Student: A serine at the end of a target helix offers its backbone to this nanobody's CDR1 loop. The target is a bacterial DUF4878 domain-containing protein: MKTRGLISRQVGSYGAATVLSVLTLAVFAYSKDTGPESTVRRYHQSIIDGEISDLAKVTIGTDGAQEQLRMIVTGALRQSEGVTLGRVRQDGREAYADVVYVLPGGRGMTTLRFMVRKPNLKWKIDSEGTLRLLSRMNQFE

The nanobody binder starts as: QVQLQESGGGLVQAGGSLRLSCAASGNTSEINGIGWYRQAPGKEREFVAAIVNEILTVYADSVKGRFTISRDNAKNTVYLQMNSLKPEDTAVYYCASVGGEYWGQGTQVTVSS

A model of the two together, with the target as the first chain:
């Protein structure tokens, strides 16, 4: 069954209460989605959904680094039958997040480690740092 | 630290094939992600393909379906099989670590019409 957002169509006699409820839900959802874990999930979800503009909101680095990382993760997702978040280690405003890609046909799993930073109020994937991690042996220390 | 050496470039007619090799030496036990980049005269260097964790392969849209990247761990070598070559594929091809820390010197690929 089709569903849609109809908030603007249904503002009636209780419009102030409706607006407050929507604002409360939006703020609550936004504040829950602020850690390095959620940043990595949103990055992957944006690629799955094809929303390229959303990727720029959750990454930092040169345009070239952001593009290269996007292409690598897109390739990983296309070759995988599942993806899950592994270990996340946070130290202050920096974190390392492991993402596990499950390969089809019982061929096992492969892990990419993401470097995530909080330069201001929001966590963002450090595209250049992540590419450096991908170029070297995976180290979970 | 790590040295990368390309080989296999040359002149080929459109529609032909070439296989590029990137041999890694030095501290190769620390090398995981290696890719191919190319630069045509007067143009910026562009990404072609990469292989990460030995099995995750990534391709630029312009080469998808025509080029295949693979890795031979016993030889510490990454290959780029280039099929259905076009004049637009003419460039110097570079092997590099993902993120650009280590680069080879490049090998010329020229595709004639």
């Amino acid at each position: 069954m089709k569903t849609r957002g109809l908030i603007s169509r249904q503002v009636g006699s209780y419009g102030a209460a409706t607006v407050l409820s929507v604002l409360t839900l939006a703020v609550f959802a936004y504040s829950k989605d602020t850690g390095p874990e959620s940043t990595v999930r949103r990055y992957h979800q944006s690629i799955i959904d094809g929303e390229i503009s959303d990727l720029a909101k959750v990454t930092i680095g040169t345009d070239g680094a952001q593009e290269q990382l996007r292409m690598i993760v897109t390739g990983a997702l296309r070759q995988s039958e599942g993806v899950t978040l592994g270990r996340v280690r946070q130290d202050g405003r920096e974190a390392y997040a492991d993402v596990v890609y499950v390969l089809p046909g019982g061929r096992g799993m492969t892990t990419l480690r993401f470097m995530v930073r909080k330069p201001n109020l929001k966590w963002k994937i450090d595209s250049e740092g992540t590419l450096r991690l991908l170029s070297r042996m995976n180290q979970f220390e | 630290q790590v040295q990368l050496q390309e080989s296999g470039g040359g002149l080929v007619q459109a529609g032909g094939s070439l296989r590029l090799s990137c041999a890694a030496s030095g501290n190769t036990s620390e090398i995981n992600g290696i890719g191919w980049y190319r630069q045509a005269p007067g143009k910026e260097r562009e990404f072609v393909a990469a292989i990460v964790n030995e099995i995750l392969t990534v391709y630029a849209d312009s080469v998808k379906g025509r080029f295949t990247i693979s890795r031979d761990n016993a030889k510490n070598t990454v290959y780029l099989q280039m099929n259905s070559l076009k004049p637009e594929d003419t460039a110097v091809y570079y092997c590099a670590s993902v993120g650009g820390e280590y680069w080879g010197q490049g090998t010329q690929v020229t595709v004639s019409s």

How should I read the results?

Tutor: Every structure and change in binding here is a computational prediction, not an observation. Numbering runs sequentially along each chain, without an antibody scheme, making that target serine Ser135.

Student: What do Ile31→Met, Asn32→Ile and Asn53→Ser do to the binder?

Tutor: They make it less likely to bind, by the model, so the start remains the running best. Ile32 keeps the backbone pairing with target Ser135, but cannot make asparagine's side-chain hydrogen bonds to the Leu134 and Arg136 backbone. Ser53 still bonds to target Thr110 but loses the Thr111 backbone. Either loss may contribute.

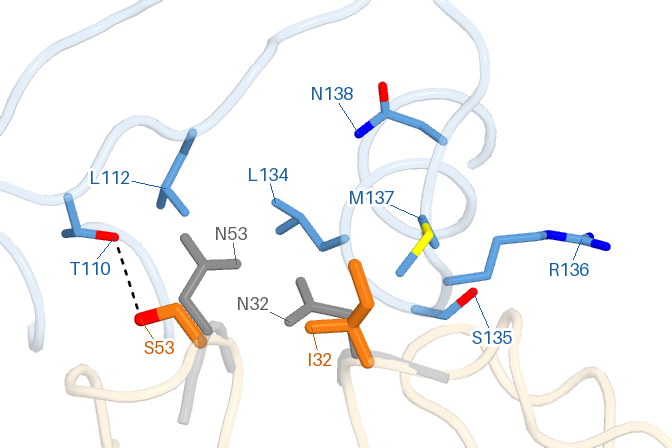
Asn32→Ile and Asn53→Ser near target Thr110, Leu134 and Arg136, with old side chains gray, new ones orange and target residues blue. Throughout, dashed lines are the polar contacts of just the one model drawn; only those that persist from model to model count as bonds in the text.

Student: And Ile55→Val, Leu56→Ile and Val98→Leu?

Tutor: This design is computed to be favorable and becomes the running best. The longer Leu98 trades target Leu131 for Ile72 and adds a backbone hydrogen bond to Ser135. Val55 leaves target Leu103 but stays against Thr110, while Ile56 keeps the contacts leucine had with Ala76, Thr110 and Leu112. The hydrophobic fit may improve, though no single mutation can take credit.

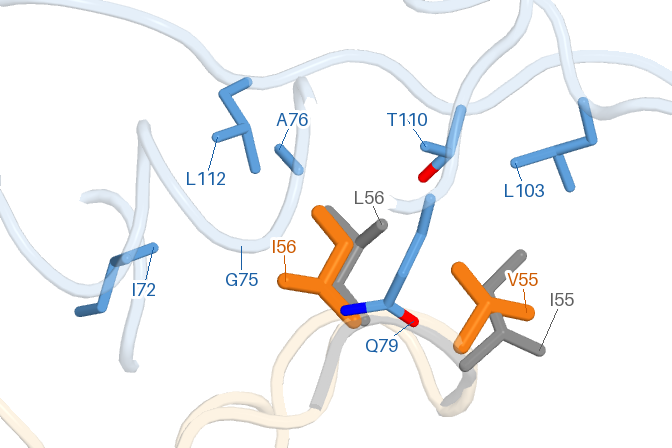
Leu56→Ile and Ile55→Val with target Ala76, Leu103, Thr110 and Leu112.

Student: What about Gly33→Lys with Val52→Lys?

Tutor: Binding is far less likely, by the model, which finds no reliable placement for the binder. In the running best, Gly33 pairs with the backbone of target Leu134, and Val52 grazes Ile72, Leu112 and Leu134. Long, charged side chains probably suit that greasy space poorly.

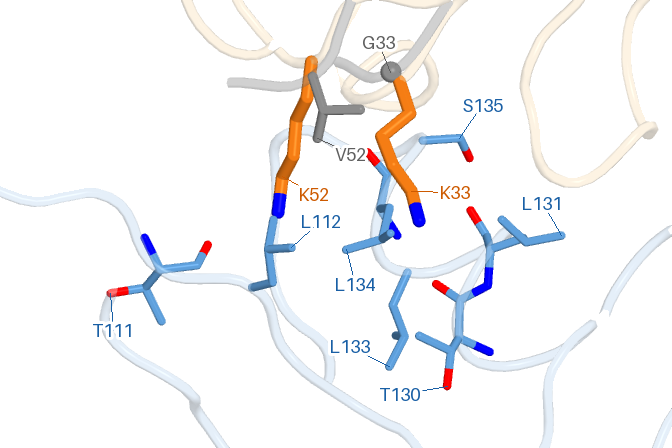
Gly33→Lys and Val52→Lys, laid onto the earlier design's pose, near target Leu112, Leu134 and Ser135.

Student: How does Val52→Trp fare?

Tutor: It is computed to be strongly unfavorable. The ring lies against target Thr110, Thr111, Leu112 and Leu134, but binder Gly33 and Asn53 lose their bonds to the target backbone. Its bulk seems to displace the surrounding loops.

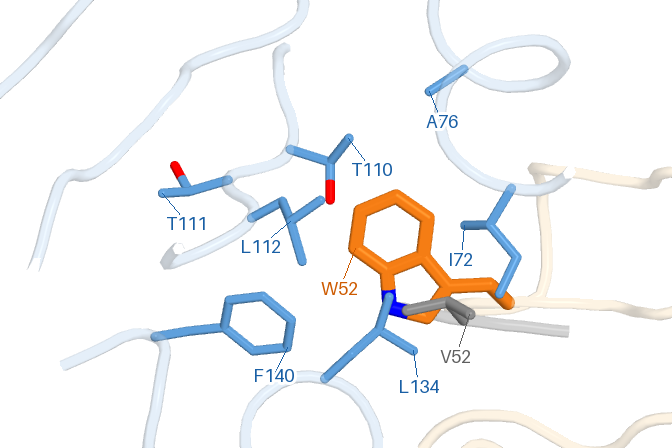
Val52→Trp among target Thr110, Thr111, Leu112 and Leu134.

Student: And Gly33→Lys paired with Ser97→Met?

Tutor: That design is much less likely to bind, by the model. Lys33 touches target Leu134 and Ser135 but loses glycine's backbone bond, and binder Asn32 loses its bonds to those residues. Met97, like serine, only brushes target Ser135. I infer that lysine holds the backbones apart, though its effect is not isolated.

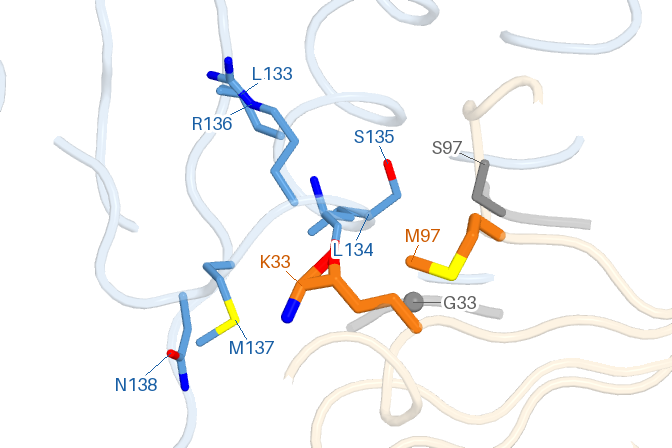
Gly33→Lys and Ser97→Met beside target Leu134 and Ser135.

Student: What comes of Ile31→His, Asn53→Ser and Val58→Met?

Tutor: They are computed to be very unfavorable. No trustworthy complex emerges, so the new contacts are unknown. Beforehand, Ile31 skims target Ser135, Asn53 bonds to target Thr110 and Thr111, and Val58 rests on target Met71 and Ile72. Any of these could be disturbed.

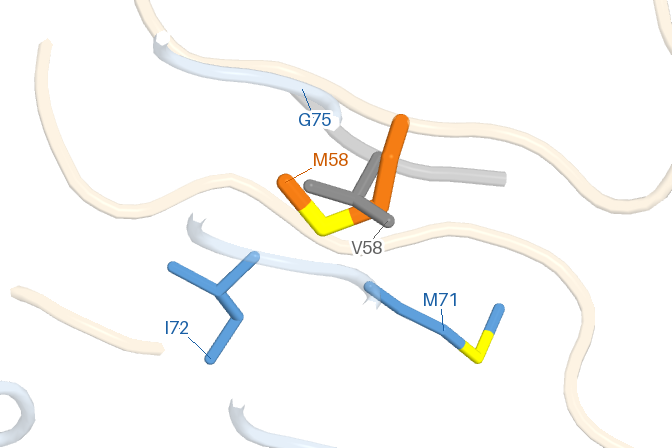
Val58→Met with target Met71, Ile72 and Gly75.

Student: Ser29→Val and Asn53→Tyr?

Tutor: By the model, this pair is far less likely to bind. Tyr53 keeps the bond to the target's Thr111 backbone but loses Thr110, and binder Asn32 loses its bond to target Leu134. Position 29 stays peripheral, so I suspect the ring fits badly where a small amide sat.

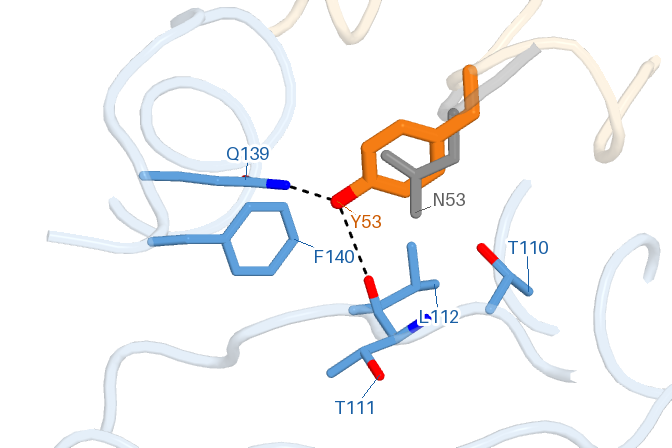
Asn53→Tyr near target Thr110, Thr111 and Leu112.

Student: What happens with Ser29→Gln and Glu30→Tyr?

Tutor: The design is more likely to bind, by the model, and both mutations carry forward. Gln29 pairs backbones with target Met137, and Tyr30 leans on target Arg136, which glutamate hardly reached. Binder Val52 and Glu101 gain contact with target Ile72 and Arg132 respectively, although Leu98 loses its backbone bond. Aromatic rings often sit well against arginine, but this pair cannot establish the cause.

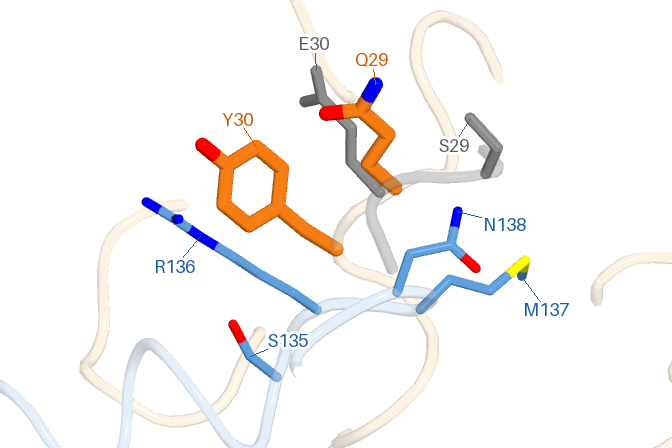
Glu30→Tyr and Ser29→Gln alongside target Arg136 and Met137.

Student: And Val58→Ala?

Tutor: It is computed to be favorable, giving a new running best. Alanine still touches target Met71 and Ile72. Binder Phe47 now meets target Gln68, Ala50 meets Ile72, and the Val55 backbone bonds to Gln79, while Leu98 and Glu101 give up some packing. The smaller side chain probably lets this face settle closer to the helix.

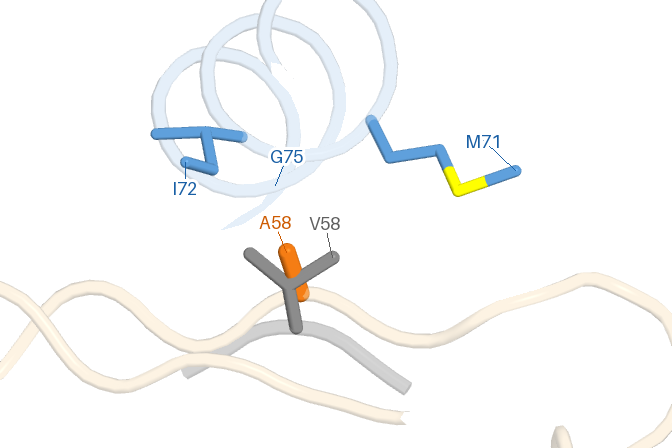
Val58→Ala facing target Met71, Ile72 and Gly75.

Student: How about Tyr30→Ile, Asn53→Ile and Gly99→Ser?

Tutor: Together they are computed to be unfavorable. Ile53 touches target Leu112 but has no polar group for Thr110 and Thr111. Position 30 makes only glancing contact either way, and Ser99 gains packing against target Arg132. The lost hydrogen bonds are a plausible cost.

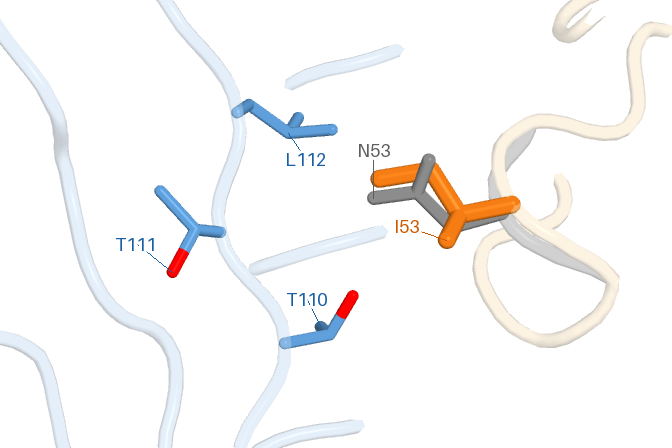
Asn53→Ile with target Thr110, Thr111 and Leu112.

Student: What does Val52→Pro do?

Tutor: Binding is about equally likely, by the model, so valine stays. Packing shifts from target Ile72 to Leu112 and Leu134. Binder Asn32 and Asn53 lose bonds to the target's Leu134 and Thr111 backbone, so those appear dispensable here, perhaps offset by gains such as binder Glu101 bonding to Ser135.

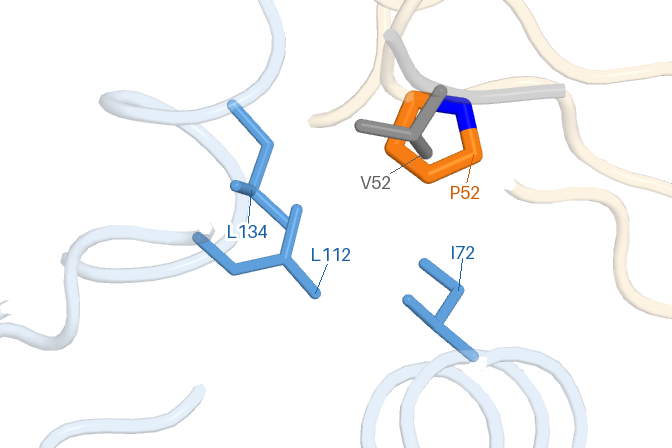
Val52→Pro among target Ile72, Leu112 and Leu134.

Student: And the reversal, Gln29→Ser?

Tutor: It is computed to be neutral, and is not kept. Gln29 only grazes target Met137 in the running best, and serine makes no lasting contact. Glutamine therefore seems unnecessary for the earlier gain.

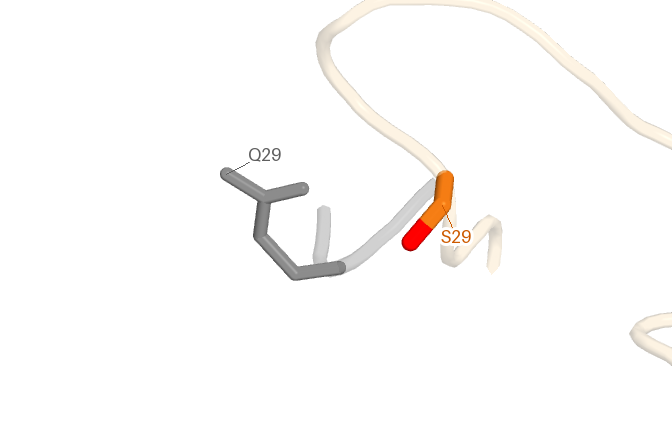
Gln29→Ser, with the old binder laid onto the new pose and no target residue close enough to draw.

Student: Tyr30→Val?

Tutor: The model finds it no more or less likely to bind, so tyrosine remains. Light contact with target Ser135 through Met137 gives way to a backbone pairing with Met137. The ring appears optional, and the earlier benefit may have come from removing glutamate.

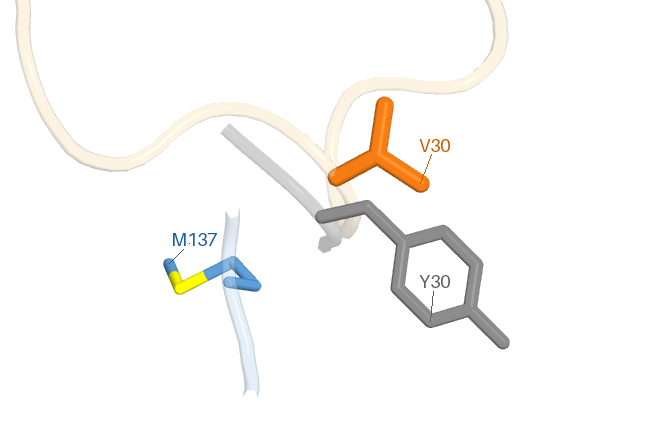
Tyr30→Val beside target Met137.

Student: What about Ile31→Gln?

Tutor: The computed effect is negligible, leaving the running best unchanged. Gln31 pairs backbones with target Ser135, which isoleucine merely brushed, but binder Leu98 loses its hold on that serine. The changes may cancel.

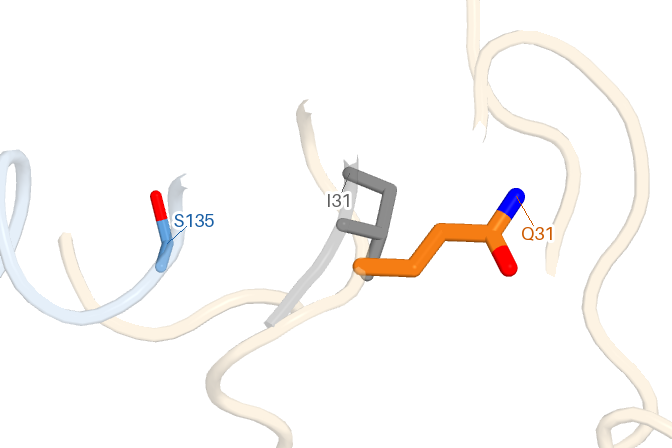
Ile31→Gln next to target Ser135.

Student: And Val52→Tyr?

Tutor: This mutation is computed to be highly unfavorable. Tyrosine keeps contact with target Ile72, bonds to its backbone and reaches Leu112 and Leu134. However, binder Ala50 loses Ile72, and binder Val55 loses Gln79 and Thr110. As with tryptophan, a large ring apparently gains contacts at its neighbors' expense.

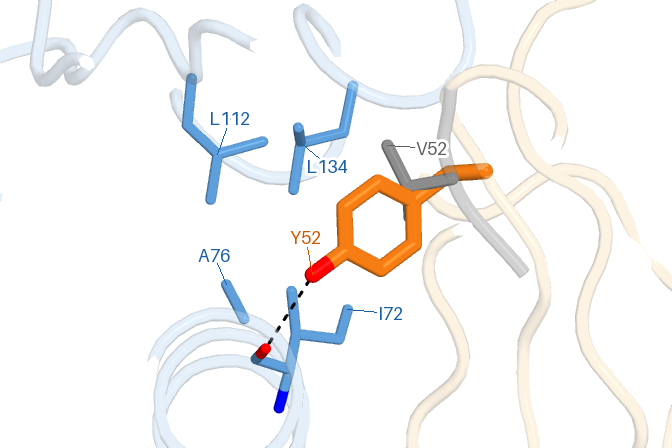
Val52→Tyr with target Ile72, Ala76, Leu112 and Leu134.

Student: How does Glu54→Gly compare?

Tutor: It is about as likely to bind, by the model, and is not adopted. Neither residue contacts the target steadily, and a new bond from binder Asn32 to the target's Arg136 backbone brings no evident benefit.

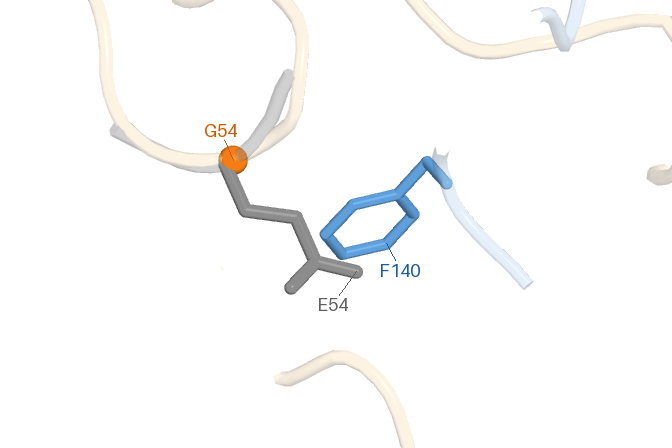
Glu54→Gly near target Phe140.

Student: What of Tyr59→Phe and Ser97→Asn?

Tutor: They are computed to make little difference, so neither carries forward. Either ring at 59 only skims target Met71. Asn97 packs against and bonds to target Ser135, which serine scarcely touched. The contacts don't explain why that brings no gain.

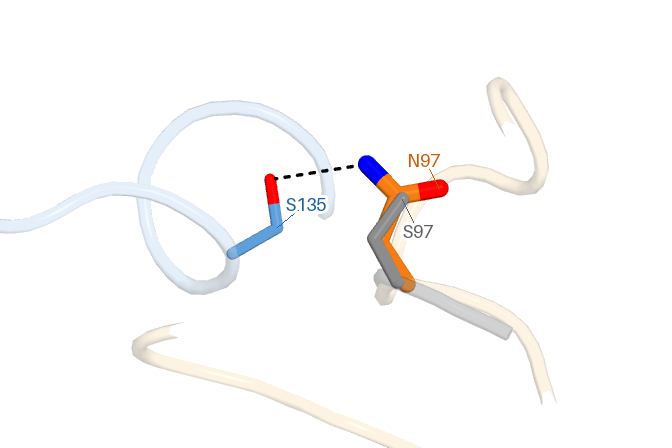
Ser97→Asn beside target Ser135.

Student: And Asn53→Lys with Ile56→Val?

Tutor: Binding becomes less likely, by the model. Lys53 retains the bond to the target's Thr111 backbone but loses Thr110. The shorter Val56 keeps target Ala76 while losing Thr110 and Leu112. Both plausibly loosen the hold on this strand.

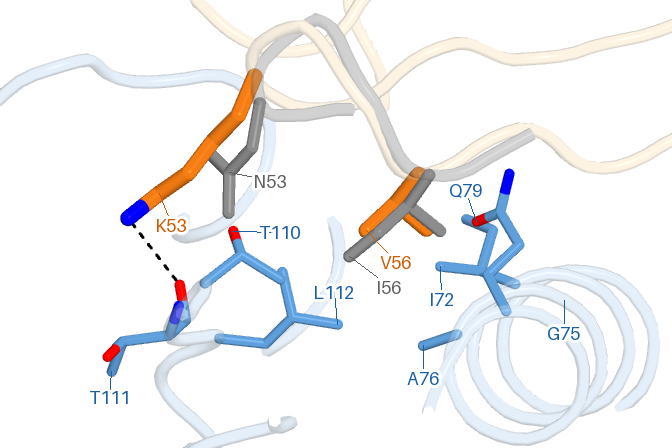
Ile56→Val and Asn53→Lys with target Ala76, Thr110, Thr111 and Leu112.

Student: Which design is best overall?

Tutor: The one combining Ser29→Gln, Glu30→Tyr, Ile55→Val, Leu56→Ile, Val58→Ala and Val98→Leu. By the model, it is far more likely to bind than the start, and its interface is confidently predicted. Its sequence is: QVQLQESGGGLVQAGGSLRLSCAASGNTQYINGIGWYRQAPGKEREFVAAIVNEVITAYADSVKGRFTISRDNAKNTVYLQMNSLKPEDTAVYYCASLGGEYWGQGTQVTVSS

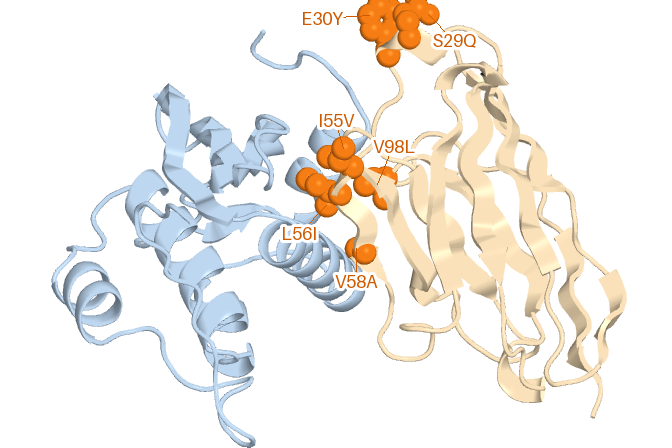
The whole final complex, with the target pale blue, the binder pale orange and side chains that differ from the start as orange spheres.

Student: So what does this target want from a binder?

Tutor: The predictions favor a close backbone approach to target Leu134 and Ser135, supplied by binder Asn32 and Gly33, and a small polar amide, Asn53, for target Thr110 and Thr111. Every design replacing one of these fares worse, though always with other mutations present.

They also favor compact hydrophobic side chains on the binder: valine or proline at 52, valine at 55, isoleucine at 56 and alanine at 58, covering target Met71, Ile72, Ala76, Thr110 and Leu112. Leu98 sits against target Ser135. Binder Tyr37, Thr57 and Glu101 add polar links to target Gln68, Gln79 and Arg136 respectively, although their importance is untested.

Binder positions 29, 30, 31 and 54 look tolerant. The predictions argue most clearly against large rings at 52, and probably against lysine at 33, where added contacts appear to cost the close fit around them.